Client: The site I want to cover on bacterial NADPH-dependent 7-cyano-7-deazaguanine reductase mixes oily and aromatic side chains with charged ones. How does a binder bury the first kind without stranding the second? I have an 89-residue minibinder to start from.

Target sequence: MTEKFRQLGSGETKYEYQVNPELLETFTNPYPDRPYKVTFTTQEVTSLCPITGQPDFYRITIRYIPARHCLESKSLKLYLFSFRQSGMFAETMANRILDDLVQVCGPRWMQVESVMNPRGGIGLTVVVEHGVDDLV

Starting binder: SNMTIREFMYESFLEAFREVFGDMSEEEIEEIVEEIAEEFGDPNEEISEEEFNEIMDAGADYLREQGFDEKELIVFRMMGAEILKRYNQ

The predicted pose of the binder on its target:
Amino acid sequence: MTEKFRQLGSGETKYEYQVNPELLETFTNPYPDRPYKVTFTTQEVTSLCPITGQPDFYRITIRYIPARHCLESKSLKLYLFSFRQSGMFAETMANRILDDLVQVCGPRWMQVESVMNPRGGIGLTVVVEHGVDDLV
Amino acid sequence: SNMTIREFMYESFLEAFREVFGDMSEEEIEEIVEEIAEEFGDPNEEISEEEFNEIMDAGADYLREQGFDEKELIVFRMMGAEILKRYNQ
């Protein structure tokens, strides 16, 4: 009997599904002399619980003050999709997103806010920041 | 009744394309996903890992002809890997 589709995509295939910051793209900030804030809001970003393997769903808000580079939104969407099969705690995921975005666009300030859809009655929100918000 | 391979692939890729490529019209997404799903052959046929990879390569070539860039093709292959994993569960 042929082992139809068993073990393919169980993590035993040669194609590994992983977070891919190489997907991210930027463009030159058209107004580098004037500080301003850009906000991206996502509906749901999915990763896996590292303990149970069950999917977790997050509403992610990214706010930043660009320096020389702005995040390109289509590529950001592709990048966030790459988390789908990664086992991460909510805290790890938020910090990884911040670090990857900071590396690629070098903002003056950036905040990543991650709101997890509740499980078991406890709400979890993680807020991570880089740089200085001087637009007060 | 059991879902055929083609039906499973159609529905799964349709969901993934809507999530990632939602800027495209629904009609465009449906037409593209139907073409990809048809490559999986007749209902209830077995498909080896090698055959699945060949279909994904053909799908990537088709998407390139439709104007998808190389980063979008990387994500398409990620979709395929996840979908195959779900099929085997």
């Amino acid at each position: 009997m042929t082992e139809k589709f068993r073990q393919l995509g169980s993590g035993e295939t040669k194609y590994e599904y992983q977070v891919n910051p190489e997907l991210l793209e930027t463009f030159t900030n058209p107004y580098p002399d004037r500080p301003y804030k850009v906000t991206f809001t996502t509906q749901e970003v999915t990763s896996l619980c590292p303990i149970t393997g069950q999917p977790d769903f997050y509403r992610i808000t990214i706010r930043y003050i660009p320096a020389r580079h702005c995040l390109e939104s289509k590529s950001l969407k592709l990048y966030l999709f790459s988390f789908r099969q990664s086992g991460m705690f909510a805290e790890t995921m938020a910090n990884r997103i911040l670090d990857d975005l900071v590396q690629v666009c070098g903002p003056r300030w950036m905040q990543v806010e991650s709101v997890m859809n509740p499980r078991g009655g406890i709400g979890l929100t993680v807020v991570v920041e880089h740089g200085v918000d001087d637009l007060v | 009744s059991n879902m055929t391979i083609r039906e499973f692939m159609y529905e799964s890729f349709l969901e993934a394309f809507r999530e990632v490529f939602g800027d495209m019209s629904e009609e465009e997404i449906e037409e593209i996903v139907e073409e990809i799903a048809e490559e999986f052959g007749d209902p209830n046929e077995e498909i080896s890992e090698e055959e699945f990879n060949e279909i994904m390569d053909a799908g990537a070539d088709y998407l390139r002809e439709q104007g998808f860039d190389e980063k979008e093709l990387i994500v398409f292959r990620m979709m395929g890997a996840e979908i195959l994993k779900r099929y085997n569960q």

Consultant: We can take it swap by swap. All structures and binding outcomes here are computed, and none has been checked by experiment.

The binder's fourth helix lays Ile74, Val75, Met78 and Met79 across a target patch that includes Leu23, Leu78 and Phe81. Around them, binder Lys71, Glu72 and Glu82 pair with target Glu25, Lys74 and Arg84, respectively. The first and third helices add contacts at the sides.

Client: What does Glu72→Thr + Met79→Tyr do in that fourth helix?

Consultant: It is predicted to destabilize the complex severely, leaving no reliable pose. Glu72 forms a salt bridge with target Lys74, which neutral threonine cannot do, and flexible Met79 rests on target Phe81, where a rigid ring may fit poorly. Either swap could be responsible.

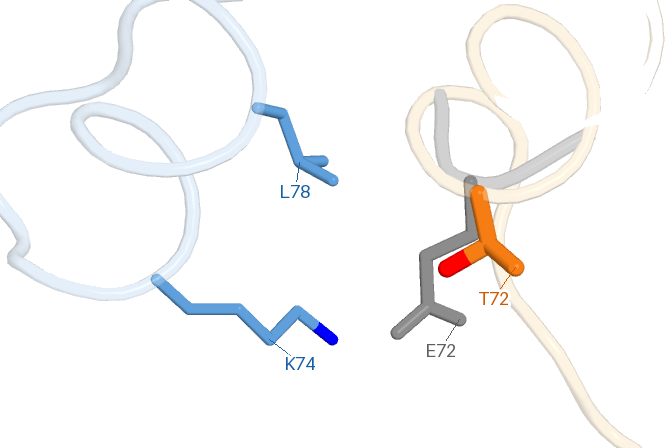
Glu72→Thr overlaid on the earlier pose near target Lys74 and Leu78, with the old side chain gray, the new one orange and target residues blue. Here and below, any dashes link polar atoms that lie close in one sampled model; a bond that most other predictions lack is treated as absent in the text.

Client: What about Glu82→Asp?

Consultant: This is predicted to impair binding, and the pose becomes uncertain. Glu82 touches target Tyr17, pairs with Arg84 and hydrogen-bonds to Gln85. Aspartate keeps the charge but is a carbon shorter, so it may fall short in this arrangement.

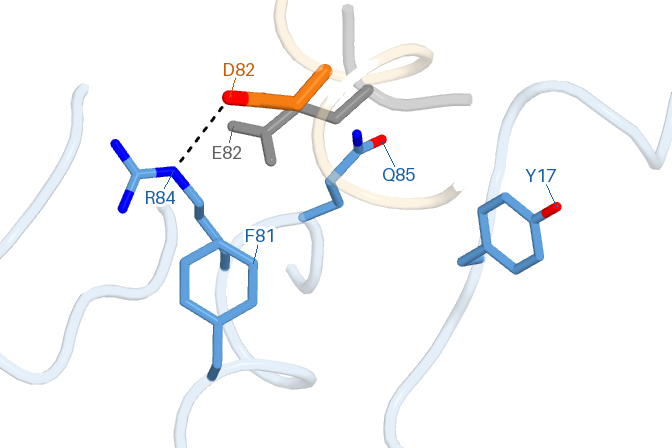
Glu82→Asp beside target Tyr17, Phe81, Arg84 and Gln85.

Client: And Glu82→Gln?

Consultant: The complex is predicted to be greatly destabilized, again without a dependable pose. Glutamine keeps the length but cannot form the salt bridge to target Arg84, which suggests that charge matters here.

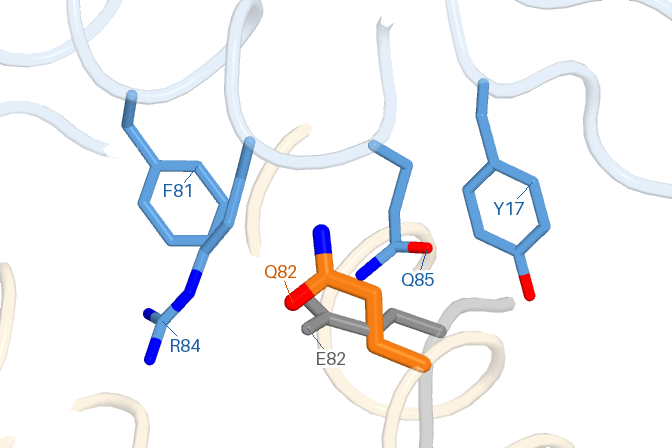
Glu82→Gln with target Tyr17, Phe81, Arg84 and Gln85.

Client: How does Met78→Ser fare?

Consultant: It is predicted to impair binding sharply, and the binder cannot be placed with confidence. Met78 reaches target Tyr17 and Ser82. A small, polar serine probably leaves that space unfilled. The starting design is still the best design so far.

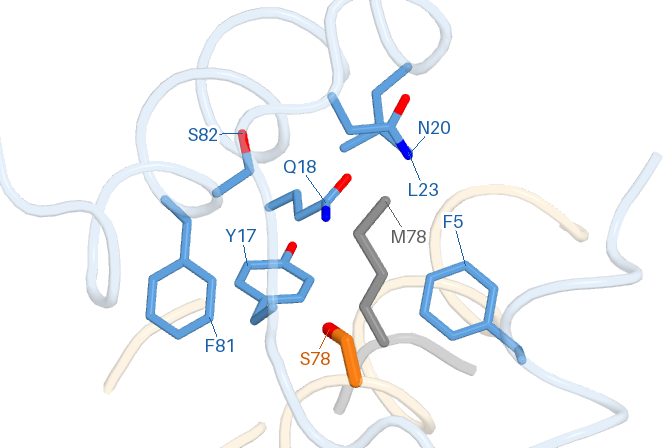
Met78→Ser among target residues including Tyr17, Leu23, Phe81 and Ser82.

Client: What happens with Ala16→Leu, in the first helix?

Consultant: It is predicted to stabilize the complex greatly. Alanine makes no lasting target contact, whereas leucine reaches target Phe81. The pose shifts, and binder Met78 also settles against that ring, so fuller burial of Phe81 is the likely reason. The Leu16 variant becomes the best design so far.

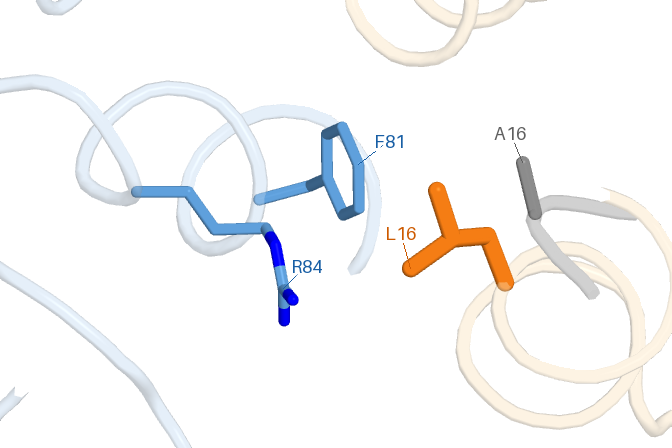
Ala16→Leu near target Phe81 and Arg84.

Client: Building on that, what about Glu19→Ala + Glu49→Ile?

Consultant: Together they are predicted to impair binding. Glu19's salt bridge with target Arg84 disappears, and alanine only grazes Lys77. In the third helix, Glu49 merely brushes target Thr13 and Lys14, while isoleucine lies against Leu8 in a shifted pose. The lost ion pair may outweigh that contact, but the effects cannot be separated.

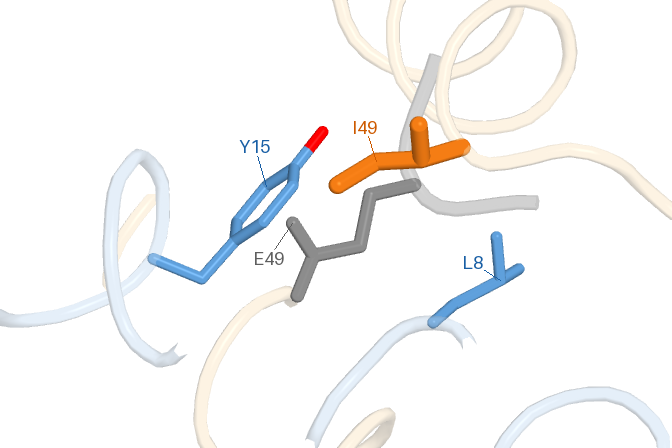
Glu49→Ile near target Leu8 and Tyr15, with the old binder overlaid on the new pose.

Client: What does Glu82→Asp do with Leu16 present?

Consultant: Here it is predicted to improve binding. Aspartate retains glutamate's salt bridge to target Arg84 and hydrogen bonds to Tyr17 and Gln85, and it nestles against Tyr17. As the pose shifts, binder Phe52 meets target Phe5 and Tyr15, and binder Arg86 is no longer close to the like-charged Arg84. The shorter acid apparently suits the interface once Leu16 is there. The best design so far now carries Leu16 and Asp82.

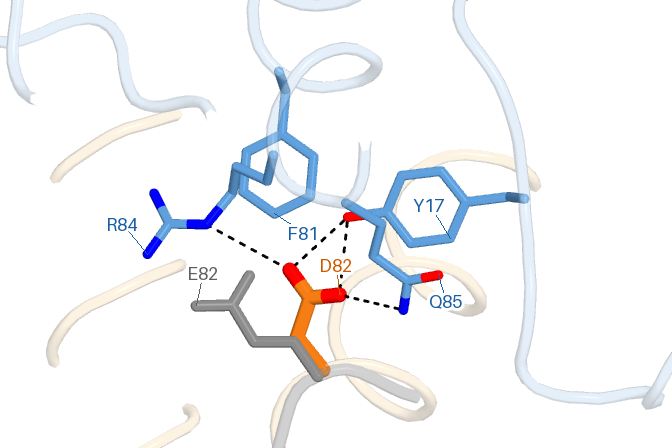
Glu82→Asp in the Leu16 binder, beside target Tyr17, Phe81, Arg84 and Gln85.

Client: How about Glu49→Lys + Ala81→Leu?

Consultant: The pair is predicted to destabilize the complex substantially. Position 49 leaves target Tyr15 and the like-charged Glu3 for Glu12. Binder Ala81 sits against target Tyr15 and Tyr17, and leucine reaches Thr13 as well. However, the pose moves, Phe52 loses its aromatic partners, and Asp82 loses its hydrogen bond to Tyr17. Crowding by leucine is plausible, though lysine may contribute.

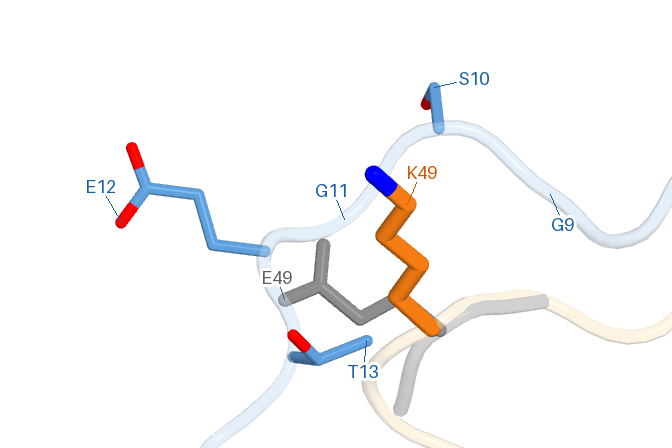
Glu49→Lys by the target stretch from Gly9 to Thr13, with the old binder overlaid on the new pose.

Client: What comes of Ile74→Val?

Consultant: Predicted binding is essentially unchanged. Both side chains touch target Leu23, so isoleucine's extra carbon seems dispensable. Binder Glu49 gains a backbone hydrogen bond with target Tyr15, to no evident benefit, and Ile74 stays.

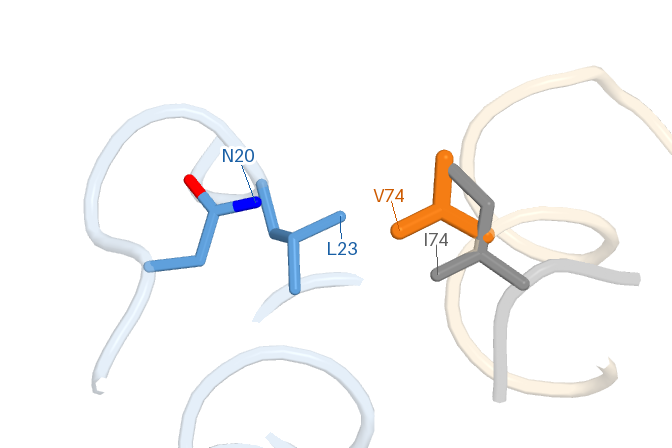
Ile74→Val near target Asn20 and Leu23.

Client: And Asn53→Asp, in the third helix?

Consultant: That is predicted to impair binding severely, with no trustworthy pose. Asn53 hydrogen-bonds to target Tyr15. Aspartate has a similar shape but adds a charge and gives up the amide's donor group. The contacts do not reveal why it costs so much.

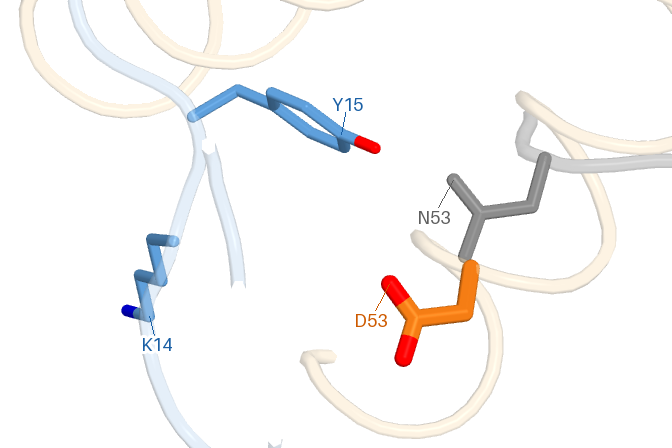
Asn53→Asp beside target Lys14 and Tyr15.

Client: What about Leu84→Phe on the binder?

Consultant: It is predicted to destabilize the complex markedly, and the placement becomes unreliable. Leu84 rests against target Phe5 and Tyr15. A larger, flat ring may not fit there, even among aromatic neighbors.

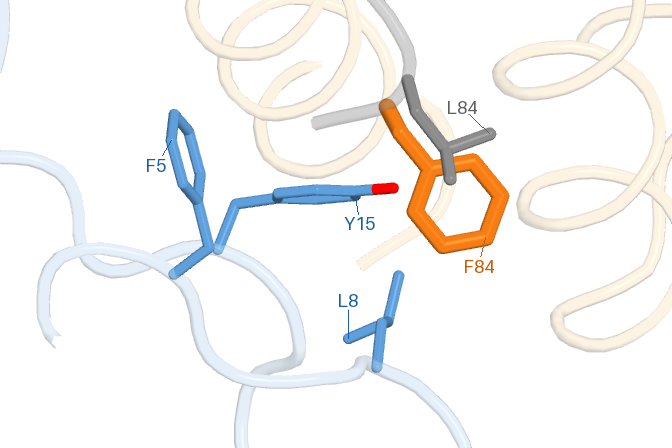
Leu84→Phe with target Phe5, Leu8 and Tyr15.

Client: How does Val20→Tyr turn out?

Consultant: Binding is predicted to be heavily impaired. Val20 touches target Phe81 and makes a backbone hydrogen bond with Lys77. Tyrosine lies against both, and that bond passes to binder Glu19, which loses its salt bridge to Arg84. Binder Val75 gains contact with target Leu23, but binder Asp69 approaches the like-charged Glu25. The bulky ring seems to disturb the surrounding charge pairing.

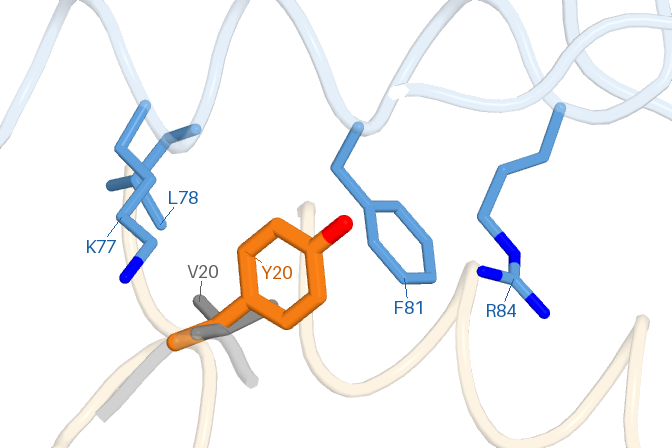
Val20→Tyr among target Lys77, Leu78, Phe81 and Arg84.

Client: What does Pro43→Ser + Asn53→Asp give?

Consultant: This combination is predicted to stabilize the complex. Asp53 keeps the hydrogen bond to target Tyr15 and adds a salt bridge to Lys14. Glu49 gains a backbone hydrogen bond with Tyr15, although Phe52 leaves target Phe5 and Lys71 loses its bond to the Leu23 backbone.

Position 43 lies in a loop and makes no steady target contact with either residue. Since Asp53 alone fares badly, serine seems to help indirectly, perhaps by loosening the loop so that the third helix can settle. Both swaps join Leu16 and Asp82 in the best design so far.

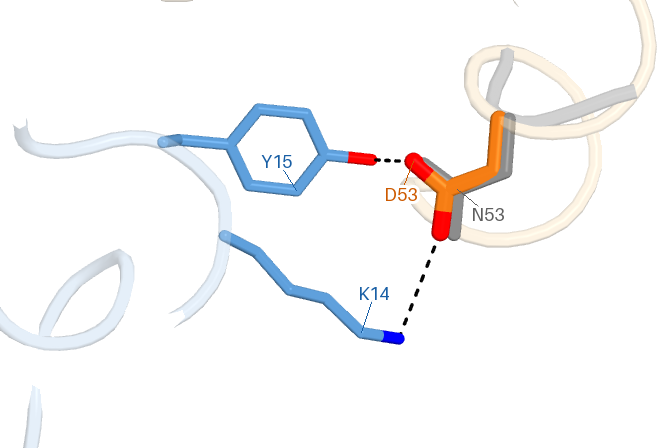
Asn53→Asp in the Ser43 variant, beside target Lys14 and Tyr15.

Client: What happens with Val75→Gln?

Consultant: It is predicted to destabilize the complex profoundly, and no convincing pose emerges. Val75 sits against target Leu78 and Phe81. Glutamine probably pushes a polar amide into that oily patch without a partner to replace the water it sheds.

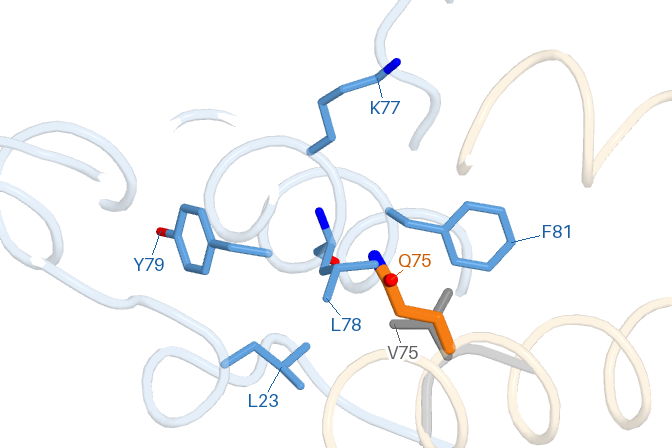
Val75→Gln overlaid on the earlier pose, near target residues including Leu23, Leu78 and Phe81.

Client: And Val20→Gln?

Consultant: This swap is predicted to impair binding. Glutamine still touches target Phe81, and Lys71 regains its bond to the Leu23 backbone, but binder Glu72 slips off target Leu78. Taken with the tyrosine result, this suggests that position 20 prefers something compact and nonpolar.

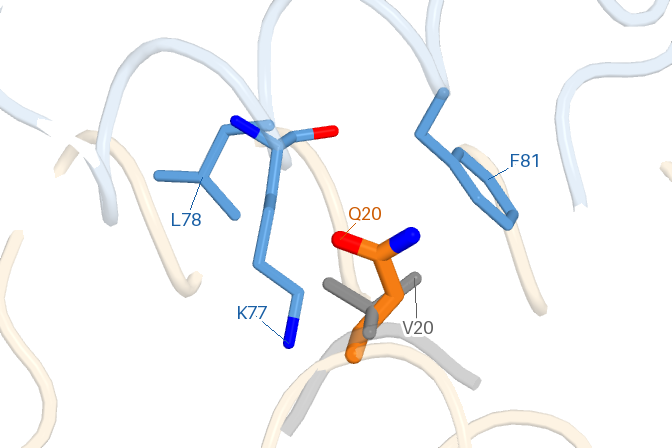
Val20→Gln beside target Lys77, Leu78 and Phe81.

Client: What about going back with Asp82→Glu?

Consultant: The reversal is predicted to destabilize the complex. Glutamate keeps the salt bridge to target Arg84 but loses the hydrogen bonds to Tyr17 and Gln85 and the packing against Tyr17. In this setting, the longer chain seems to position its carboxylate less well, so Asp82 stays.

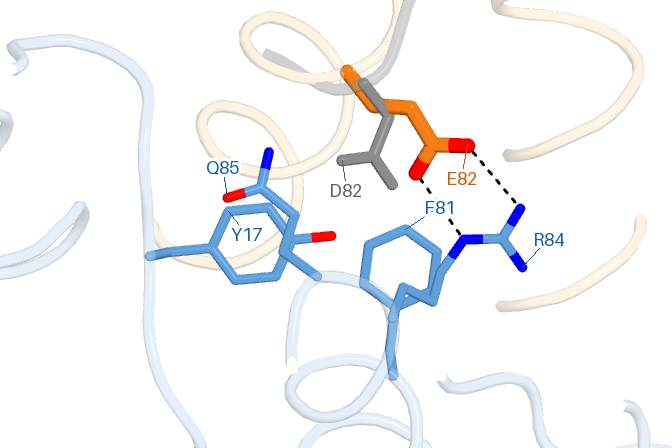
Asp82→Glu with target Tyr17, Phe81, Arg84 and Gln85.

Client: How does Glu72→Ile + Ala81→His fare?

Consultant: These swaps are predicted to impair binding greatly. Isoleucine gives up the salt bridge to target Lys74 and hardly reaches Leu78. Histidine keeps alanine's contact with target Tyr17 but trades Tyr15 for Gln85, and binder Glu49 and Asp53 also lose hold of Tyr15. Both positions appear in earlier unfavorable pairs, yet neither is ever changed alone, so the blame is uncertain.

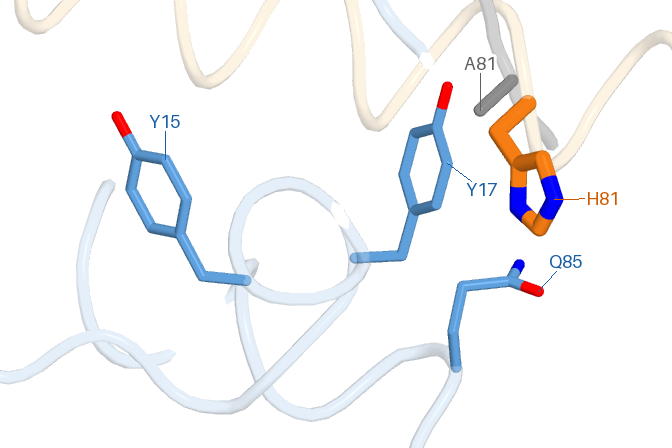
Ala81→His near target Tyr15, Tyr17 and Gln85.

Client: What does Phe52→Tyr do?

Consultant: It leaves predicted binding about the same. Either ring rests on target Tyr15, and the added hydroxyl finds no new partner. Phe52 is retained.

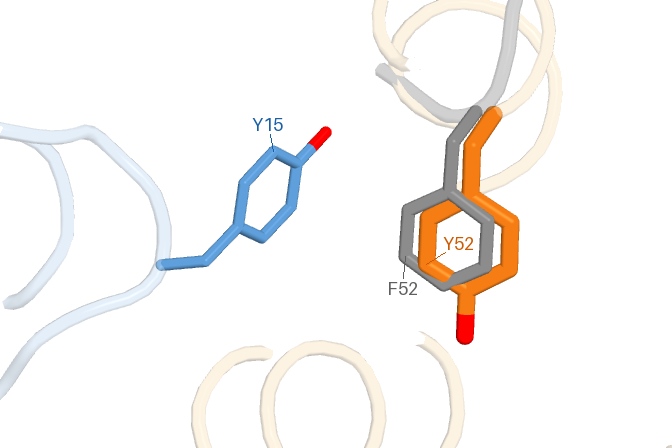
Phe52→Tyr beside target Tyr15.

Client: And Phe52→Ile?

Consultant: That is predicted to destabilize the complex considerably. Isoleucine still touches target Tyr15, but Asp82 loses its hydrogen bond and packing with Tyr17. New hydrogen bonds, from binder Lys71 to the target's Leu23 backbone and from binder Lys85 to target Gln85, do not compensate. A flat ring may support this region better than a branched chain.

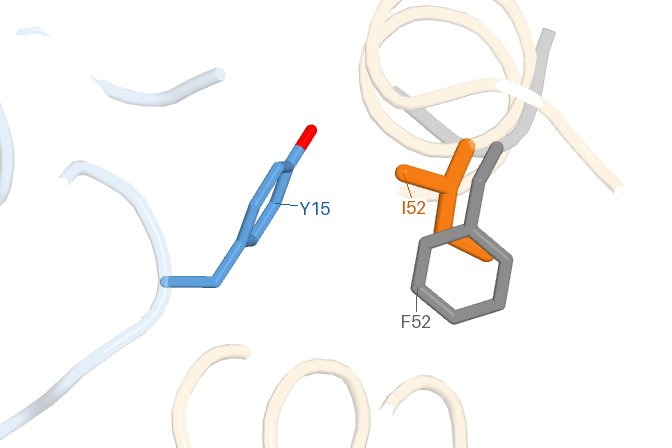
Phe52→Ile beside target Tyr15.

Client: Which design comes out best overall?

Consultant: The one carrying Ala16→Leu + Pro43→Ser + Asn53→Asp + Glu82→Asp. It is predicted to bind far better than the start, with a confidently modelled interface.

Final binder: SNMTIREFMYESFLELFREVFGDMSEEEIEEIVEEIAEEFGDSNEEISEEEFDEIMDAGADYLREQGFDEKELIVFRMMGADILKRYNQ

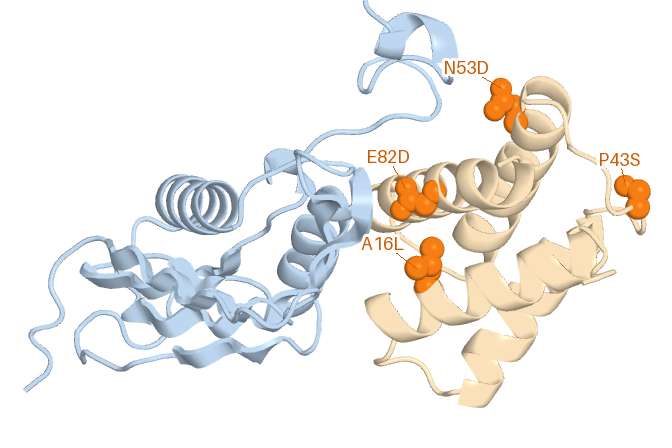
The final complex, with the target pale blue, the binder pale orange and the side chains that differ from the start as orange spheres.

Client: So what does this target want from a binder?

Consultant: The predictions favor a nonpolar core around target Phe81, supplied by binder Leu16, Val20, Val75, Met78 and Met79, with isoleucine or valine at 74 against target Leu23. At target Tyr15, they favor an aromatic ring at binder position 52, leucine at 84 and, more tentatively, a small residue at 81.

Around that core, they favor complementary charges. Binder Glu19 and Asp82 face target Arg84, Glu72 faces Lys74, Lys71 faces Glu25, and Asp53 faces Lys14. Support for Glu19 and Glu72 comes from contacts and paired swaps, and for Lys71 from contacts alone. Context matters too, since Asp82 is favored only with Leu16 present, and Asp53 only alongside Ser43.

They disfavor polar replacements at binder positions 20, 75 and 78, bulky rings at 20 and 84, losing the ring at 52, and neutralizing the acid at 82.